# Mutating a nanobody against a glyoxalase-like protein

The target was a glyoxalase-like domain-containing protein from Pseudomonadota.

Target sequence: MSPLPLPSAVVFAKDVARLAAFYEAVAGLVARERAADHVVLETPGFQLVVHGLPKRVAAAIEIGVPPRVREDVPIKLALPVASIAEARRQAAALGGRIAPPARAWEARGFRACDGHDPEGNVFQVRETAGG

Starting nanobody, numbered sequentially rather than by an antibody scheme: QVQLQESGGGLVQPGGSLRLSCAASGFTLDTGSMSWVRQAPGEGREWVSAIILSFDVTYYADSVKGRFTIARDNVKNTLYLLMDSLKSDDTAVYYCAREHSSAYKIKIEDIWGQGTQVTVSS

Predicted starting complex, target first:
Amino acid sequence: MSPLPLPSAVVFAKDVARLAAFYEAVAGLVARERAADHVVLETPGFQLVVHGLPKRVAAAIEIGVPPRVREDVPIKLALPVASIAEARRQAAALGGRIAPPARAWEARGFRACDGHDPEGNVFQVRETAGG
Amino acid sequence: QVQLQESGGGLVQPGGSLRLSCAASGFTLDTGSMSWVRQAPGEGREWVSAIILSFDVTYYADSVKGRFTIARDNVKNTLYLLMDSLKSDDTAVYYCAREHSSAYKIKIEDIWGQGTQVTVSS
Repeated sequence: MSPLPLPSAVVFAKDVARLAAFYEAVAGLVARERAADHVVLETPGFQLVVHGLPKRVAAAIEIGVPPRVREDVPIKLALPVASIAEARRQAAALGGRIAPPARAWEARGFRACDGHDPEGNVFQVRETAGG
Repeated sequence: QVQLQESGGGLVQPGGSLRLSCAASGFTLDTGSMSWVRQAPGEGREWVSAIILSFDVTYYADSVKGRFTIARDNVKNTLYLLMDSLKSDDTAVYYCAREHSSAYKIKIEDIWGQGTQVTVSS
């Protein structure tokens, strides 16, 4: 009897290498596979696939510095991290951002804070709340 | 041997519809990206539509959004372009292509079909 596949999400990227490196550093994901058009990143219980846009679609897109944040999308990745503070430092170094500590909040046994990656995709990081 | 062969072009009146087919041989339409590209007389090639095969995620140029639909049939190993509400500006040779996404690190050549003519004329 085979186990069920891991829950997974796909992020479509103009720059696969840069975006994969961002999530490796910020969320501690480990690359399981690096292929021509995608990278599979993994943490216990979850896979994130960073998949390239079609070549000509990617060429038609310009991403600013800082990127325009895509706040109007109805889905947000929530990724576990060992430390939101360290994730924030890594995000800033790699072209993204995690909001300041004043914007962090707690629920359901974790502390959470929102951010965006270097292509403007929103995400949330979560750390175990201390007692 | 890897080949793409387009068909289904022809003469159609403005407002009409056509379905273009792109039969693939030598590979399966399961991974990678496919696109439709067109070239009007005296013009450069213009990207029309694309699909990321493993996810069925589709993209359209602004000039064709709402009028054209890209689709595939895995049983027939064929990519389609369903074209509705055709305008004279859509007159072109239409090509299908196998291309790679914004590639991680690999230099791979696109595979192109030979094209099929679409003419929209009253």

All structures and outcomes here came from computational predictions of the interface, not from measurements.

1. Mutating tyrosine 104 to tryptophan in CDR3 was computed to be highly unfavorable relative to the starting design. Tyr104 had hydrogen-bonded to target Arg34 and lain against it and Val39. The mutant could not be placed reliably, perhaps because the larger ring did not fit.

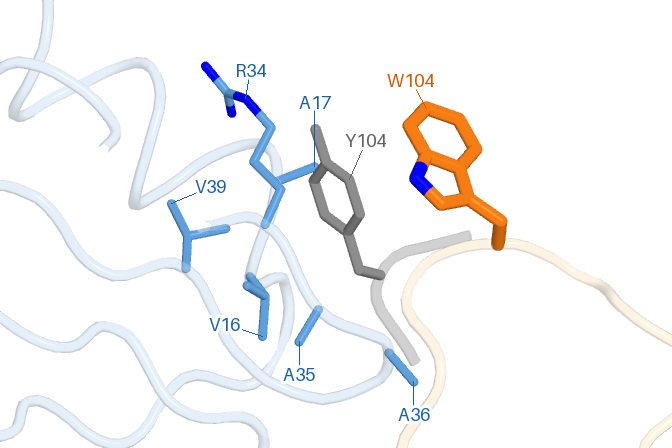
Tyrosine 104 to tryptophan on the earlier pose, with the old side chain gray, the new one orange, and target residues including Arg34 and Val39 blue. Here and below, any dashes link polar atoms that lie close in one sampled model; the description keeps to bonds found in a majority of the models.

2. Changing serine 101 to glutamate in CDR3 left the ranking about the same, so the starting design stayed. Serine had hydrogen-bonded to the backbone of target Gly52. Glutamate instead rested against target Asp37, where repulsion between like charges may have offset the new contact.

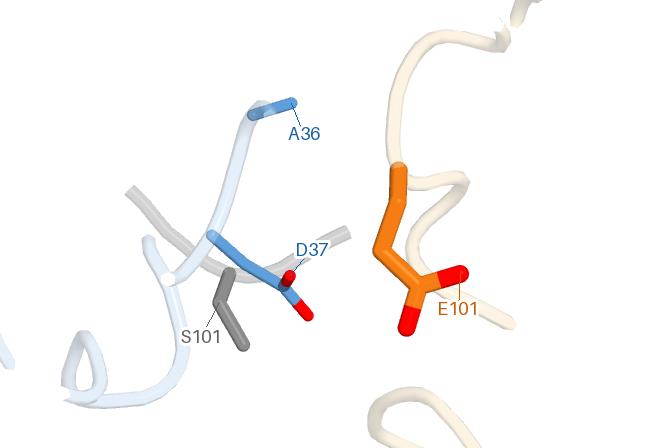
Serine 101 to glutamate on the new pose, beside target Ala36 and Asp37.

3. With phenylalanine 55 changed to tyrosine in CDR2, the modelled interaction got stronger, and this mutant became the best design so far. Both rings sat against target Val10, Phe12 and His51, a largely nonpolar strand surface suited to aromatic side chains. The contacts did not explain the hydroxyl's benefit.

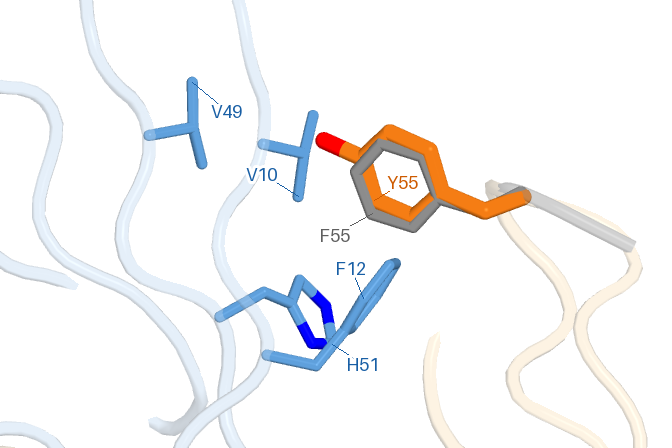
Phenylalanine 55 to tyrosine, with target Val10, Phe12, Val49 and His51.

4. The CDR3 mutation of alanine 103 to arginine ranked higher and was kept. Alanine had touched target Val16, Ala36 and Asp37, whereas arginine found no lasting partner. Elsewhere, binder Glu99 gained a hydrogen bond to the backbone of target Lys55, binder Ile108 met target Asp37, and binder Tyr104 lost its packing against target Arg34. The benefit may therefore have come from the loop resettling.

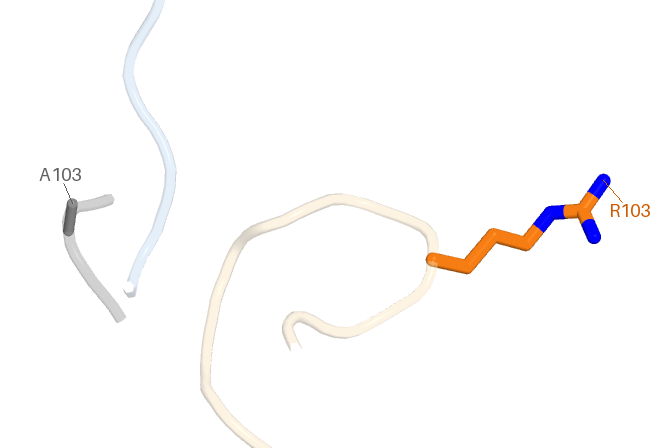
Alanine 103 to arginine on the new pose, with no target residue close enough to draw.

5. Mutating isoleucine 108 to leucine in CDR3 was computed to be roughly neutral, and isoleucine stayed. It had lain against target Ala36 and Asp37, while leucine made no consistent contact, suggesting that this packing contributed little.

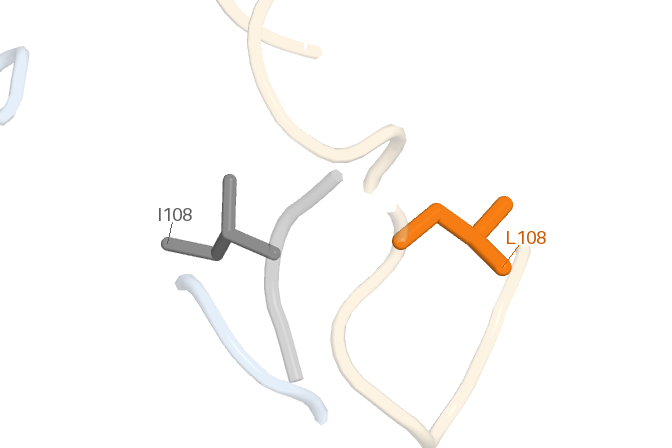
Isoleucine 108 to leucine on the new pose, with no target residue within drawing range.

6. Changing serine 101 to arginine ranked far lower than the best design so far. By then serine only grazed target Ala35, Ala36 and Asp37, and the mutant had no dependable placement. Since glutamate had been tolerated in the starting design, arginine's greater length or positive charge may have disturbed the loop.

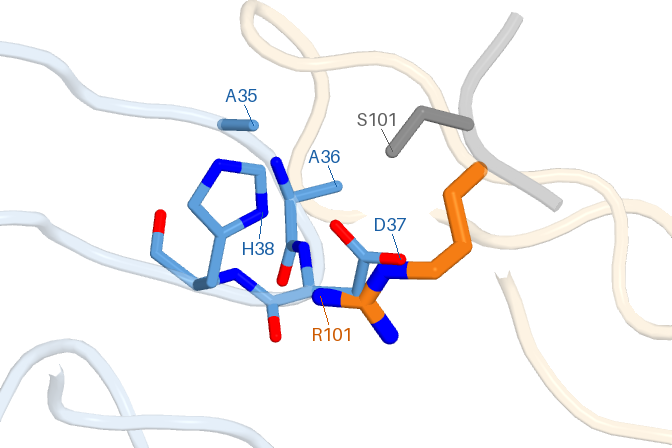
Serine 101 to arginine on the earlier pose, with target Ala35 through His38.

7. The modelled interaction got much weaker on mutating isoleucine 52 to threonine in CDR2. Isoleucine had nestled among the rings of target Phe12, His51 and Pro54. The mutant's position was uncertain, probably because the smaller, polar threonine filled this site poorly.

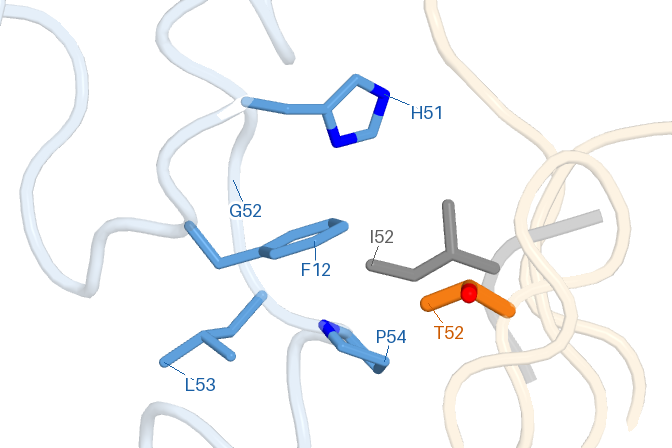
Isoleucine 52 to threonine, with target residues including Phe12, His51 and Pro54.

8. In CDR1, mutating serine 33 to methionine was computed to be strongly unfavorable. Serine had sat against target Pro54, and no convincing complex emerged with methionine. There was probably too little room for a long side chain beside the rigid proline.

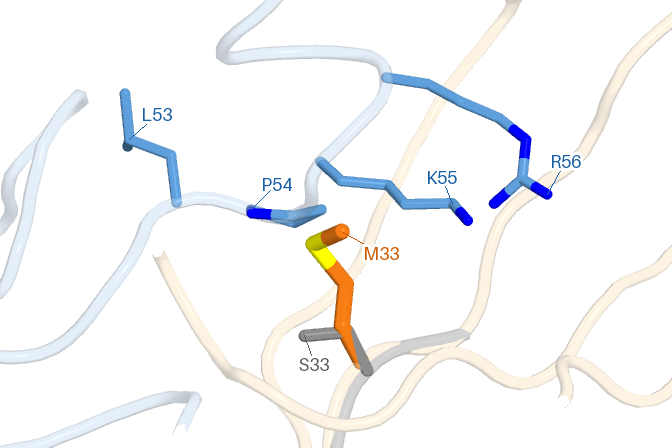
Serine 33 to methionine on the earlier pose, with target Leu53 through Arg56.

9. Changing glutamate 99 to threonine in CDR3 ranked much lower. Glutamate had touched target Pro54 and Lys55, hydrogen-bonded to the Lys55 backbone and formed a salt bridge with Arg56. Threonine lacked both its reach and its charge, which may explain why the mutant could not be positioned with confidence.

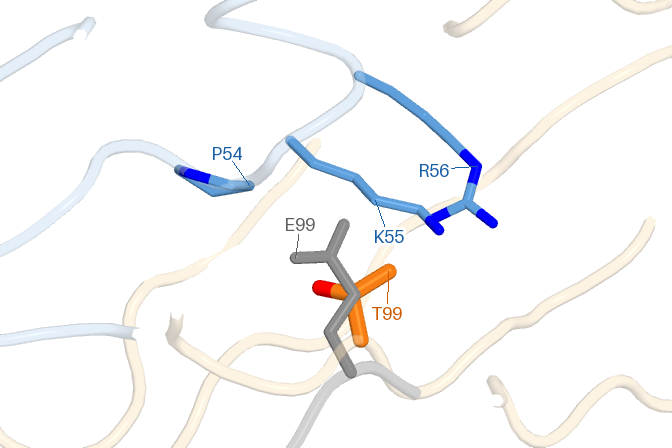
Glutamate 99 to threonine on the earlier pose, with target Pro54, Lys55 and Arg56.

10. Mutating lysine 105 to tryptophan in CDR3 made the modelled interaction far weaker. Lysine had only brushed target Ala35 and Ala36. Tryptophan held no stable contact, and binder Ile108 lost touch with target Asp37. These small changes did not account for so large a drop, though added bulk or lost charge may have shifted the loop.

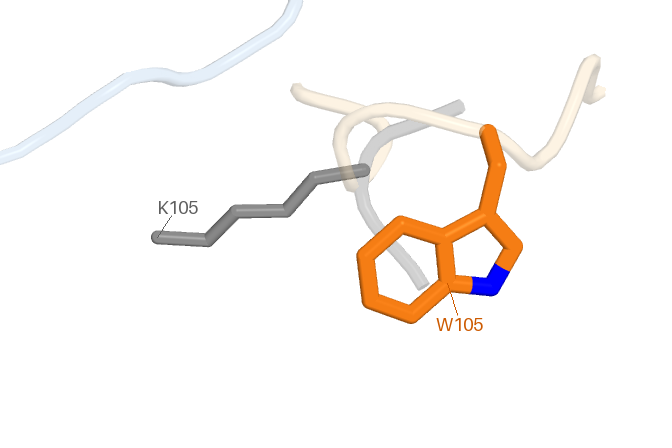
Lysine 105 to tryptophan on the new pose, with no target residue near enough to show.

11. The mutation of aspartate 110 to glutamate in CDR3 was computed to be favorable and was carried forward. Both acids formed salt bridges with Lys55 and Arg56 on the target's helix. Binder Ser101 also gained contact with target Ala36 and a backbone hydrogen bond to Asp37. The extra methylene may have let the charges pair while the loop settled more comfortably.

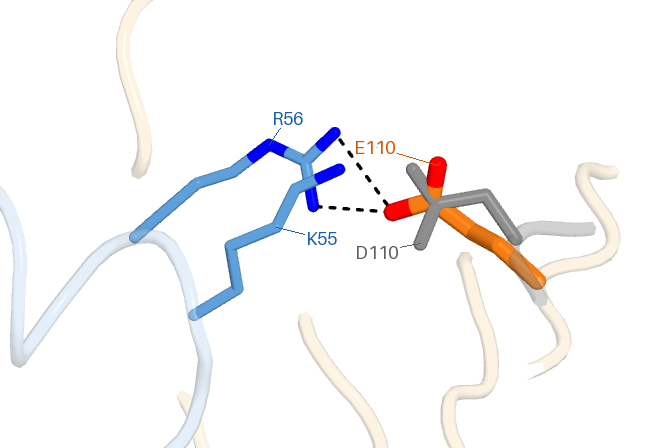
Aspartate 110 to glutamate, with target Lys55 and Arg56.

12. With glutamate 99 changed to glutamine, the mutant ranked far lower. Glutamate no longer bridged to target Arg56, but still touched Pro54 and Lys55 and hydrogen-bonded to the Lys55 backbone. Glutamine, similar in size but neutral, gave no reliable complex. Together with the threonine result, this suggested that negative charge mattered beside the basic helix.

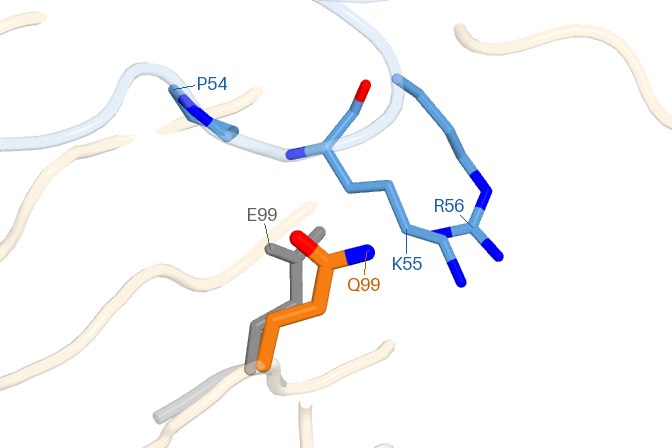
Glutamate 99 to glutamine on the earlier pose, with target Pro54, Lys55 and Arg56.

13. Mutating serine 33 to valine weakened the modelled interaction. Valine touched target Pro54 as serine had, but binder Glu99 lost its own contact with that proline. The branched side chain may have crowded the site, a milder form of the problem inferred for methionine.

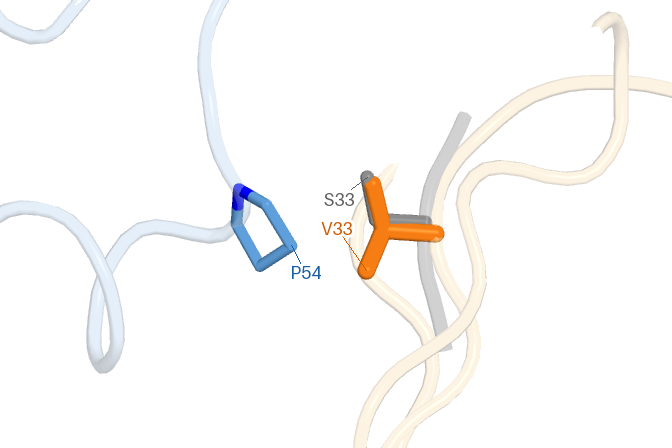
Serine 33 to valine, beside target Pro54.

14. Changing isoleucine 106 to asparagine in CDR3 ranked higher, and the mutant became the best design so far. Either residue only skimmed target Ala36. Binder Ser101 lost its packing against target Ala36 and its backbone hydrogen bond to Asp37, and binder Arg103 lost a contact it had acquired with target Glu33. These losses did not explain the gain, although a polar residue may have suited the interface's edge.

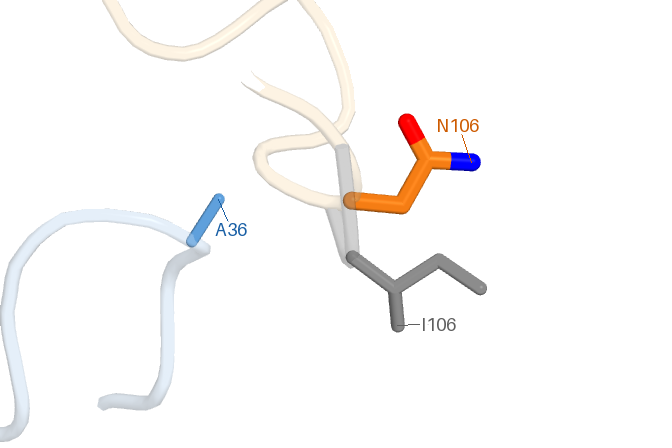
Isoleucine 106 to asparagine, beside target Ala36.

15. Returning glutamate 110 to aspartate was computed to be unfavorable, so glutamate stayed. The shorter acid kept the salt bridge to target Lys55 but lost the one to Arg56, while binder Ser101 regained contact with target Ala36. As with the forward mutation, the extra reach appeared to help.

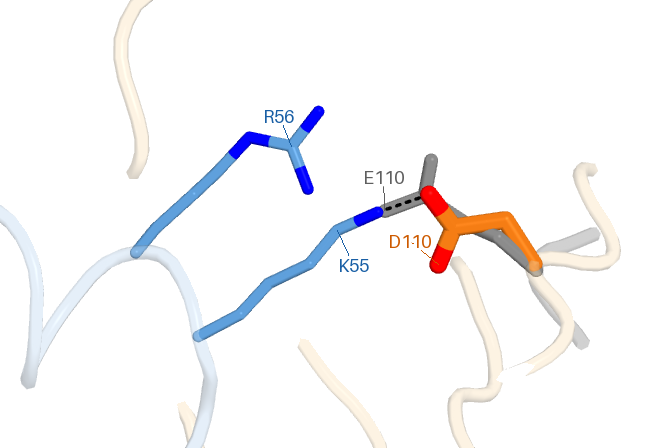
Glutamate 110 to aspartate, with target Lys55 and Arg56.

16. On mutating tyrosine 55 to glutamine, the modelled interaction got much weaker, and tyrosine was retained. Its ring had covered target Val10, Phe12 and His51, whereas the mutant found no well-defined placement. Since phenylalanine had made the same contacts, a flexible amide seemed a poor substitute for an aromatic ring.

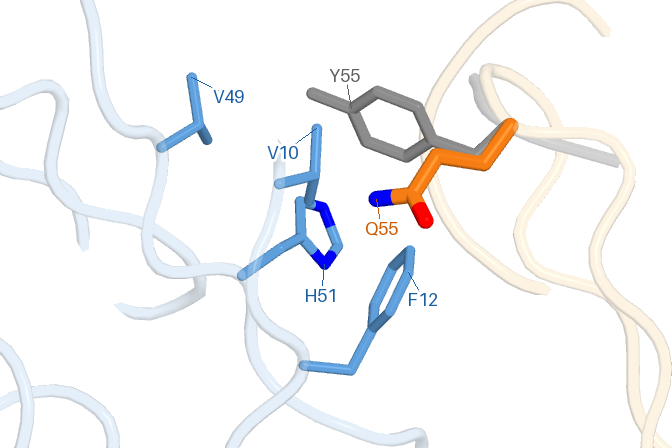
Tyrosine 55 to glutamine on the earlier pose, with target Val10, Phe12, Val49 and His51.

The best design overall was mutant 14, which combined phenylalanine 55 to tyrosine, alanine 103 to arginine, isoleucine 106 to asparagine and aspartate 110 to glutamate. It ranked far higher than the start, and its interface was predicted with moderate confidence.

Final sequence: QVQLQESGGGLVQPGGSLRLSCAASGFTLDTGSMSWVRQAPGEGREWVSAIILSYDVTYYADSVKGRFTIARDNVKNTLYLLMDSLKSDDTAVYYCAREHSSRYKNKIEEIWGQGTQVTVSS

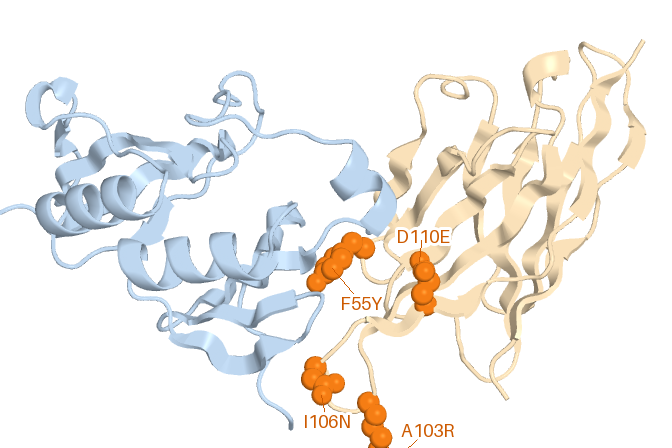
The final complex, with the target pale blue, the binder pale orange and side chains that differ from the start as orange spheres.

Against this target, the predictions favored a binder that covered the patch formed by target Val10, Phe12, His51 and Pro54. This meant an aromatic ring at binder position 55, preferably tyrosine, hydrophobic isoleucine at 52 and small serine at 33. Binder Trp47, Ala50, Val57, Tyr59 and Trp112 added packing there and along the adjoining helix, but were never varied. Facing target Lys55 and Arg56, the predictions favored long acidic side chains, with glutamate at both 99 and 110.

Elsewhere in CDR3 they favored Arg103 and Asn106, for unclear reasons, and retaining Lys105, which in the final design formed a salt bridge with target Glu33. They disfavored polar replacements for the isoleucine at 52 or the ring at 55, larger residues at 33, loss of charge at 99, arginine at 101, and tryptophan at 104 or 105.